Swapping residues in a minibinder against an SgcJ/EcaC family oxidoreductase

The starting design is a 68-residue helical minibinder that lays its second helix across an SgcJ/EcaC family oxidoreductase from a Chlamydiia bacterium (possibly just one domain of it).

Target: MTKYVRYFVFTFFCFTAADVFALDDEDIMSINQVVAGYVDAWNNYHGEGFSKDFTDDAEFINIFGMVFSGKESIEKRHILIHQTILKDSIFEVLEMNIREAAPGVAVALVHWRVDGFQKPGNNNVKETIYGVFSHTFIKNQGKWEIAHTQNTLKRS

Starting binder: SKEITKGMTEEDVKKYEVIDAALQAAKAALKKAEAEGASKEKVEDIKWLIMFLQDLILNLIQKKSERQ

Structure prediction before any mutation:
């Protein structure tokens, strides 16, 4: 009698656990909207609003290994780069790969291209550069936010 | 340069002056390397140095704005 009840409960738990680890279409759409939001801030608002969908305690690591902690610091740096080396630049997403790392935690790789990067040593020459954002996304009360970013430059 | 350092501490102004001098020297080195037909690797290393020095200046600018 008790043996058959234990096996049934185990089988049911396995199905429930598998369903919890899947990103659905709404999760993917929400993550895509976060990415589209910071692309819009870059391209149309000179970096203002870049950190809108970051967590309050998010950290951003730039291509030089410098760490910016919190939404305010992250956004201030993106505004500064739009006044200088990335003024009038255009950010484009080339490819994005999203995977679920745990329930309510996703990792996204955003392969990007930036047109209009100022050539070092000659501000009159613009270049195209390529890189990858690695984002850790956290789902909080139905909302996906960026908790951590590593930016890595692809050198040619 | 007076506008860039406005609002920095005395210590940070001194850091800016050292970094800016290094930046100007690196820009001059890039011009010379390109004119001499230096290797692609040498040119790219000097460009990386220039970008890094520019980022250090931005750190000082951001640091002063976060103190306010």
């Amino acid at each position: 009698m008790t043996k058959y009840v234990r096996y049934f409960v185990f089988t049911f738990f396995c199905f429930t656990a598998a369903d919890v680890f899947a990103l659905d279409d709404e999760d993917i759409m929400s993550i895509n909207q976060v990415v589209a939001g910071y692309v819009d801030a870059w391209n149309n608002y000179h970096g203002e609003g870049f950190s809108k969908d970051f967590t309050d305690d998010a950290e951003f690591i730039n291509i030089f290994g410098m760490v910016f902690s919190g939404k305010e610091s992250i956004e201030k740096r993106h505004i500064l780069i739009h006044q200088t080396i990335l003024k009038d630049s255009i950010f484009e997403v080339l490819e994005m790969n999203i995977r679920e790392a745990a329930p309510g935690v996703a990792v996204a790789l955003v392969h990007w291209r930036v047109d209009g990067f100022q050539k070092p040593g000659n501000n009159n020459v613009k270049e195209t550069i390529y890189g990858v954002f690695s984002h850790t996304f956290i789902k909080n009360q139905g909302k996906w936010e960026i908790a951590h970013t590593q930016n890595t430059l692809k050198r040619s | 340069s007076k506008e860039i350092t406005k609002g920095m501490t005395e210590e940070d102004v001194k850091k800016y002056e050292v970094i800016d001098a290094a930046l100007q020297a690196a820009k001059a080195a890039l011009k010379k390397a390109e004119a001499e037909g230096a290797s692609k690797e040498k040119v790219e290393d000097i460009k990386w140095l220039i970008m890094f020095l520019q980022d250090l200046i931005l750190n000082l600018i951001q640091k002063k704005s976060e103190r306010q």

All structures and binding effects here are computed and would need confirming by experiment.

The binder's Trp48, Met51, Phe52 and Leu56 cover a hydrophobic patch around the target's Phe64 and Met66. On one side, binder Asp55, Asn59 and Gln62 converge on the target's Arg77. On the other, binder Glu34, Asp45 and Lys47 form salt bridges with the target's Lys119, Arg155 and Glu127, respectively. Each mutant is built on the best design so far, the incumbent, and judged against it.

With I50P/F52Y, the binder is predicted to rank above the starting design. Tyr52 keeps the target's Phe64 and adds Met66, while Pro50 sits against the target's Pro120 as isoleucine did. Binder Leu30 now reaches Pro120 too, and Glu44 hydrogen-bonds to the target's Ser156. Proline usually strains a helix, so broader aromatic coverage is the easier explanation, but neither swap is tested alone. Both carry forward.

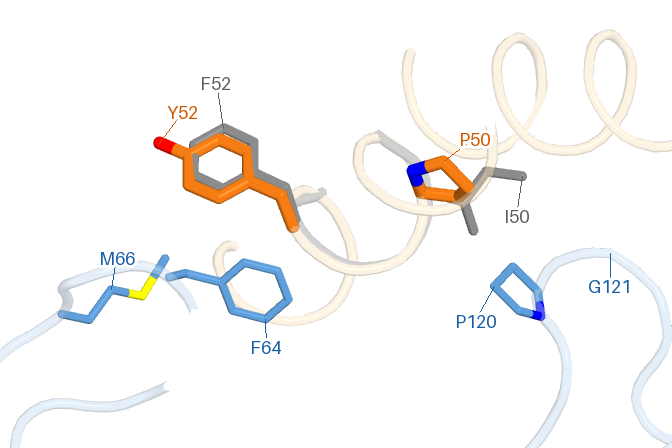
F52Y and I50P near the target's Phe64, Met66 and Pro120, with old side chains gray, new ones orange and target residues blue. In every panel, a dashed line is a polar contact in that particular model; the description keeps to bonds found in a majority of the models.

If D45Y/W48L goes ahead, the incumbent is expected to be roughly matched. Tyr45 leans on the target's Arg155 in place of a salt bridge, and Leu48 only grazes Phe64, where tryptophan rested. Both positions seem tolerant, unless the effects cancel. The incumbent stays.

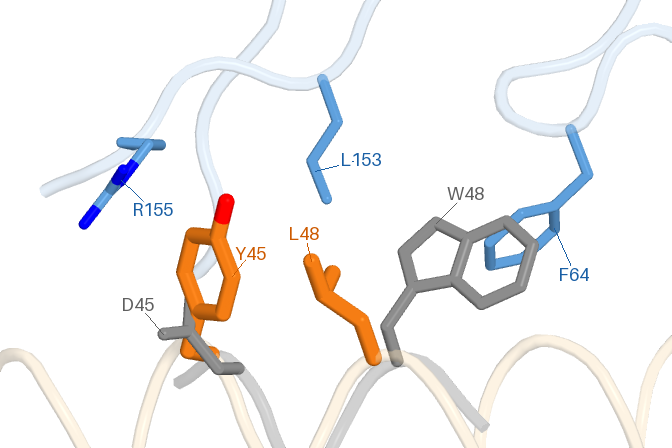
W48L and D45Y beside the target's Phe64, Leu153 and Arg155.

Relative to the incumbent, K47E/D55N is predicted to bind better. Glu47 trades a salt bridge with the target's Glu127 for one with Lys119, although Glu127 is now a nearby like charge. Asn55 gives up the salt bridge to the target's Arg77 and the hydrogen bond to Asn62, but hydrogen-bonds to Arg77 through both side chain and backbone. A neutral amide may sit more comfortably against the target's Phe64 and Met66 than a carboxylate does. The pair joins the incumbent.

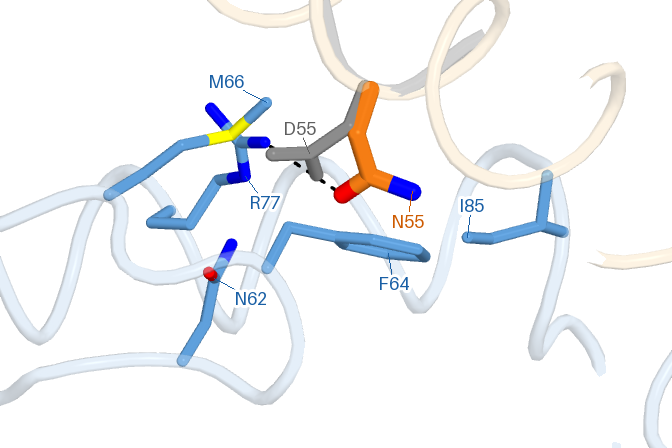
D55N among the target's Asn62, Phe64, Met66 and Arg77.

The predicted effect of K40G/E47D on binding is a large reduction. Asp47, one methylene shorter, no longer pairs with the target's Lys119, and binder Glu44 loses Ser156. Lys40 hardly met the target, but glycine could loosen the helix, so either swap may be responsible. Neither is kept.

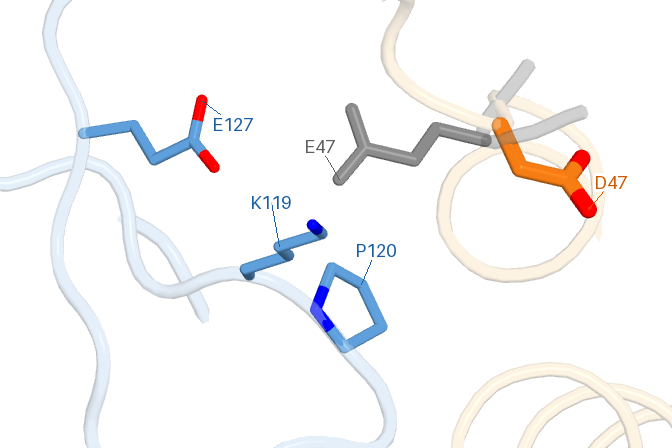
E47D near the target's Lys119, Pro120 and Glu127.

As for E41D/S65D, it is predicted to bind much like the incumbent, which stays. Position 41 hydrogen-bonds to the target's Arg155 through its backbone, which aspartate does equally well. Position 65 only brushes the target's Lys76 before and after.

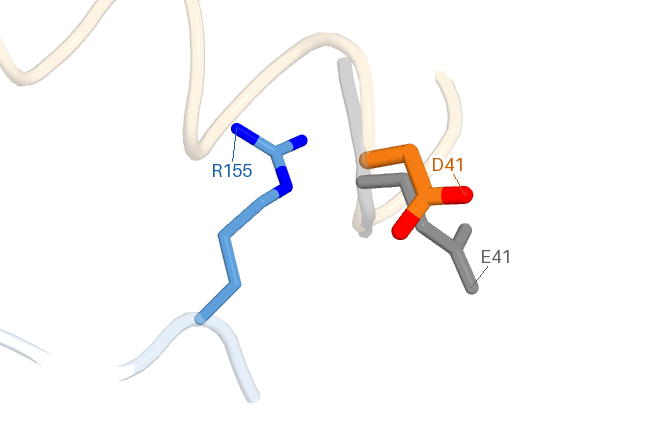
E41D beside the target's Arg155.

With Y52F/L58A, the binder is expected to rank far below the incumbent. Phe52 still covers the target's Phe64 and Met66. Leu58, however, nestled against the target's Arg77, Leu80 and Thr84, and alanine scarcely reaches the first two. That lost packing is my main suspect, though the missing tyrosine hydroxyl could contribute. Both swaps are dropped.

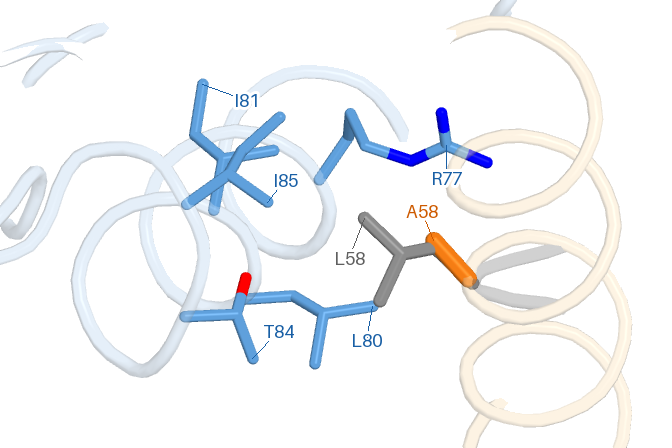
L58A facing the target's Arg77, Leu80 and Thr84.

If N55F/N59D goes ahead, the incumbent is expected to remain the better binder. Phe55 adds contacts with the target's Ile81 and Ile85, and Asp59 turns a hydrogen bond with Arg77 into a salt bridge. But position 55 stops hydrogen-bonding to Arg77, binder Leu58 loses that arginine, and binder Gln62 loses the target's Phe68. The fit around Arg77 may matter more than added bulk or charge.

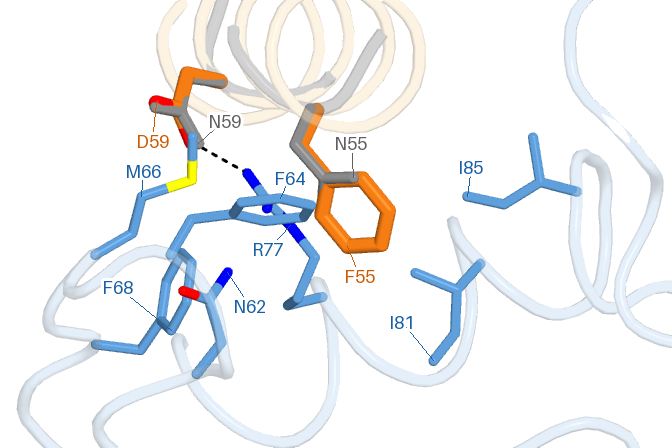
N55F and N59D around the target's Met66, Arg77, Ile81 and Ile85.

Relative to the incumbent, N59Q/E66I is predicted to bind far worse. The longer Gln59 rests on the target's Met66 instead of hydrogen-bonding to Arg77. Ile66 cannot replace glutamate's hydrogen bond to the target's Ser73 and hardly reaches Lys76. Both lost bonds are plausible causes, and the mutant is discarded.

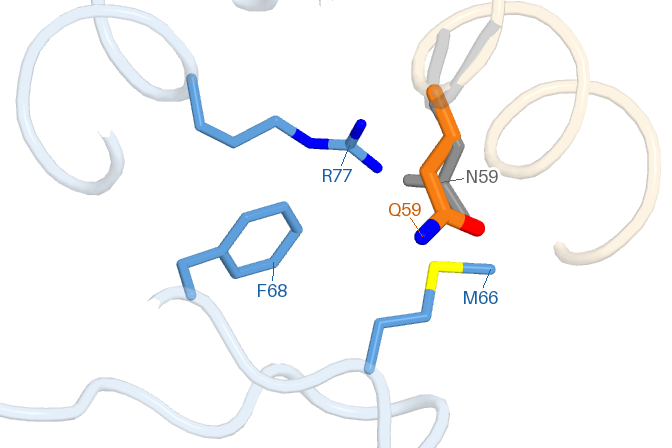
N59Q near the target's Met66, Phe68 and Arg77.

The computed effect of Q62P/E66D is a large reduction in binding. This mutant cannot be placed reliably on the target, so only the old contacts can guide us. Binder Gln62 hydrogen-bonded to the target's Ser73 and Arg77 and lay against Phe68. Proline cannot make those bonds and may bend the helix, while the shorter Asp66 may fall short of Ser73.

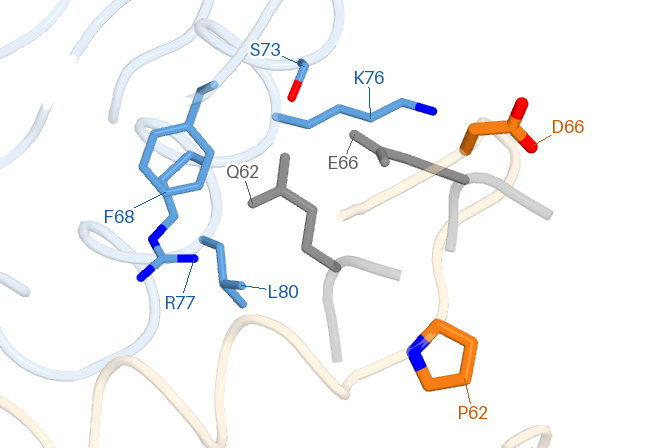
Q62P and E66D, overlaid on the incumbent's pose, near the target's Phe68, Ser73, Lys76 and Arg77.

As for E41L/Y52H, it is predicted to bind far more loosely, again with no dependable placement. Leucine could in principle keep the backbone bond from position 41 to the target's Arg155. I lean toward blaming His52, a smaller and more polar cover for the target's Phe64 and Met66, but the pair leaves that open.

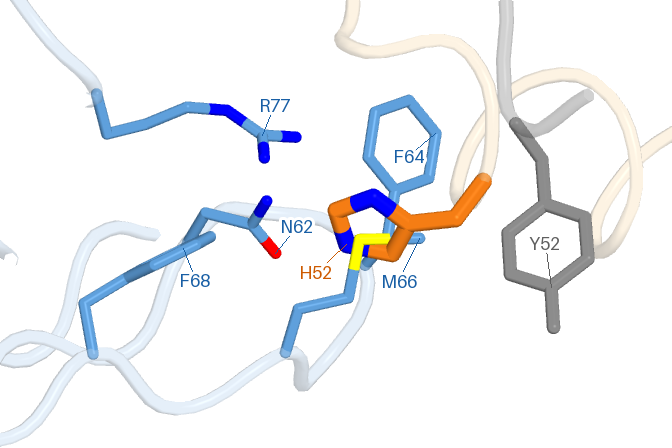
Y52H, overlaid on the incumbent's pose, near the target's Phe64 and Met66.

With Y52H/L58M, the binder is predicted to rank far below the incumbent. His52 keeps the target's Phe64 but loses Met66. Met58 holds on to the target's Leu80 while shifting from Arg77 and Thr84 to Ile81 and Ile85. Histidine at 52 has now fared badly with different partners, which strengthens the suspicion without clearing methionine.

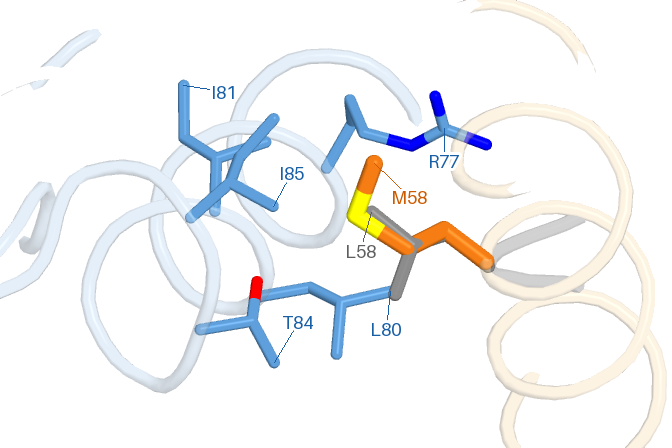
L58M among the target's Arg77, Leu80, Ile81, Thr84 and Ile85.

If W48F/Y52K goes ahead, the incumbent is expected to be the better binder by far. The binder adopts a different pose, in which neither new residue holds a lasting contact. Both old rings lay on the target's Phe64, and a charged lysine is presumably a poor partner for that greasy surface.

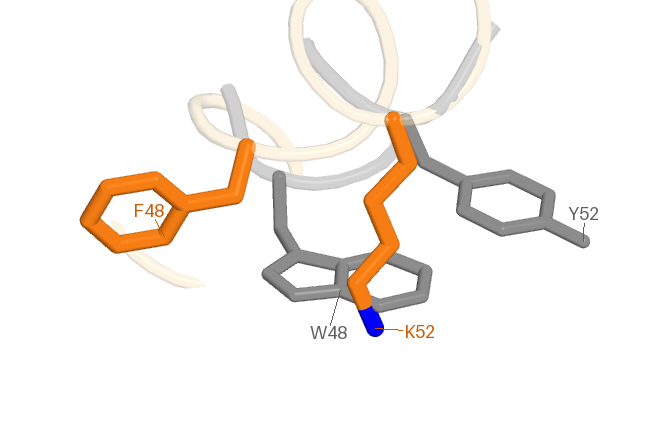
Y52K and W48F, with the incumbent overlaid on the mutant's pose and no target residue near enough to draw.

Relative to the incumbent, E47N/M51I is predicted to bind worse. Ile51 keeps methionine's partners on the target, Phe64, Phe117 and Pro120, but neutral Asn47 loses the Lys119 salt bridge. Binder Asp45 and Glu44 also lose their bonds to the target's Arg155 and Ser156. Trp48 picks up hydrophobic contacts, apparently too little to compensate.

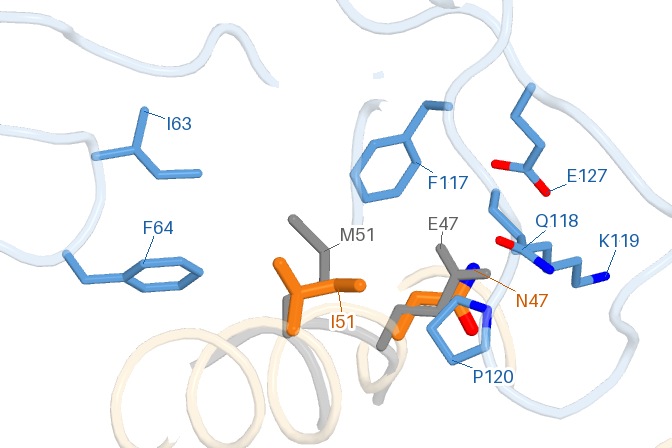
M51I and E47N near the target's Phe64, Phe117, Lys119 and Pro120.

The predicted effect of T9P/W48F is about neutral, so the incumbent stays. Position 9 lies in a binder loop with no stable target contact either way, and Phe48 meets the target's Phe64 as tryptophan did. That points to Lys52 as the likelier problem in W48F/Y52K.

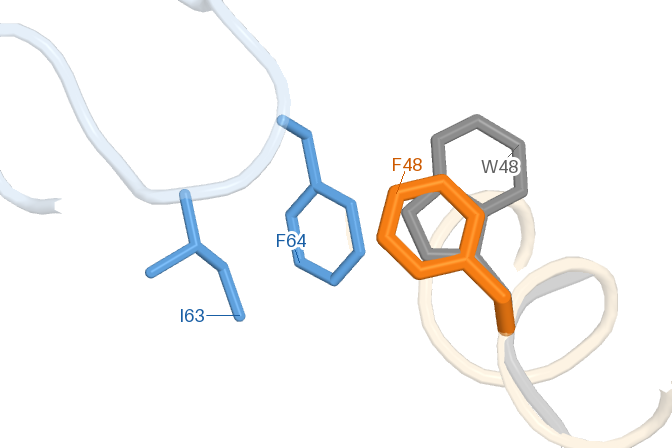
W48F beside the target's Ile63 and Phe64.

As for E44K/I61P, it is predicted to bind far more loosely, and no trustworthy pose emerges. Glu44 hydrogen-bonded to the target's Ser156, and lysine there would bring positive charge toward Arg155. Pro61 replaces an isoleucine resting on the target's Leu80 and may distort the helix right beside binder Gln62. Either could explain the result.

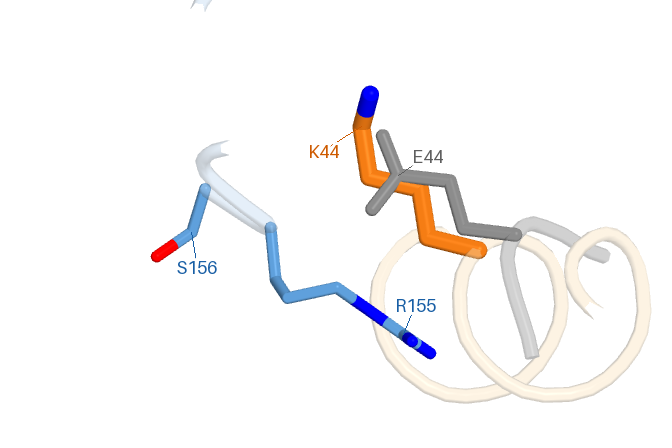
E44K near the target's Arg155 and Ser156.

With E47K/I61R, the binder is expected to rank below the incumbent. Lys47 returns to the target's Glu127 at the expense of Lys119, and binder Glu44 loses part of its hold on Ser156. Arg61 still lies against the target's Leu80, though it puts a charge by a hydrophobic residue. This fits a preference for glutamate at 47 without isolating it.

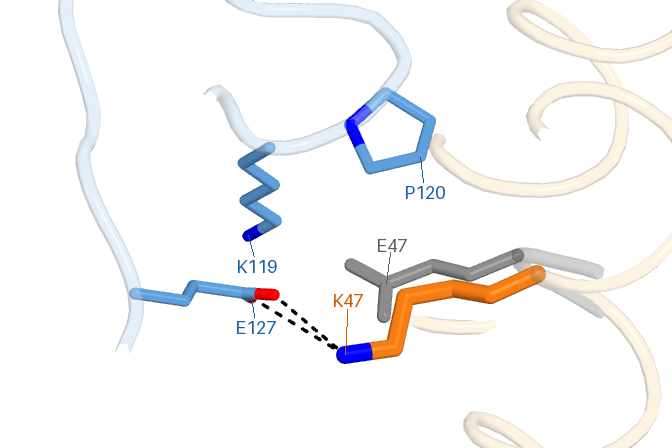
E47K near the target's Lys119, Pro120 and Glu127.

The best design overall is therefore I50P/F52Y plus K47E/D55N, predicted to bind far better than the start, with a confidently modelled interface.

Final binder: SKEITKGMTEEDVKKYEVIDAALQAAKAALKKAEAEGASKEKVEDIEWLPMYLQNLILNLIQKKSERQ

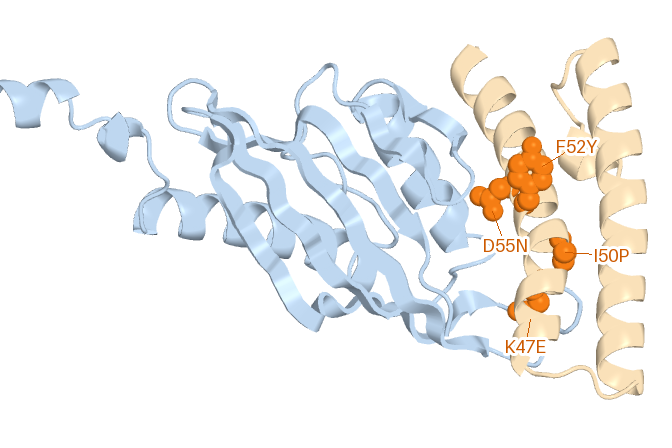
The final complex, with the target pale blue, the binder pale orange and side chains changed from the start as orange spheres.

Since the swaps came in pairs, the preferences at single positions are inferences. The predictions favor hydrophobic cover for the target's Phe64 and Met66, supplied by binder Met51, Leu56 and especially Tyr52, with Leu58 and Ile61 against the target's Leu80. Around the target's Arg77 and Ser73, they favor hydrogen-bonding side chains of the right length: binder Asn55, Asn59, Gln62 and Glu66. Binder Glu47 reaches the target's Lys119, and Glu44 holds its Ser156. Binder positions 9, 45, 48 and 65 look more forgiving.

The predictions disfavor histidine or lysine at binder position 52, alanine at 58, shorter or positive side chains at 47, and losing the hydrogen bonds to the target's Arg77. Proline is accommodated at binder position 50, but looks best avoided at 61 and 62.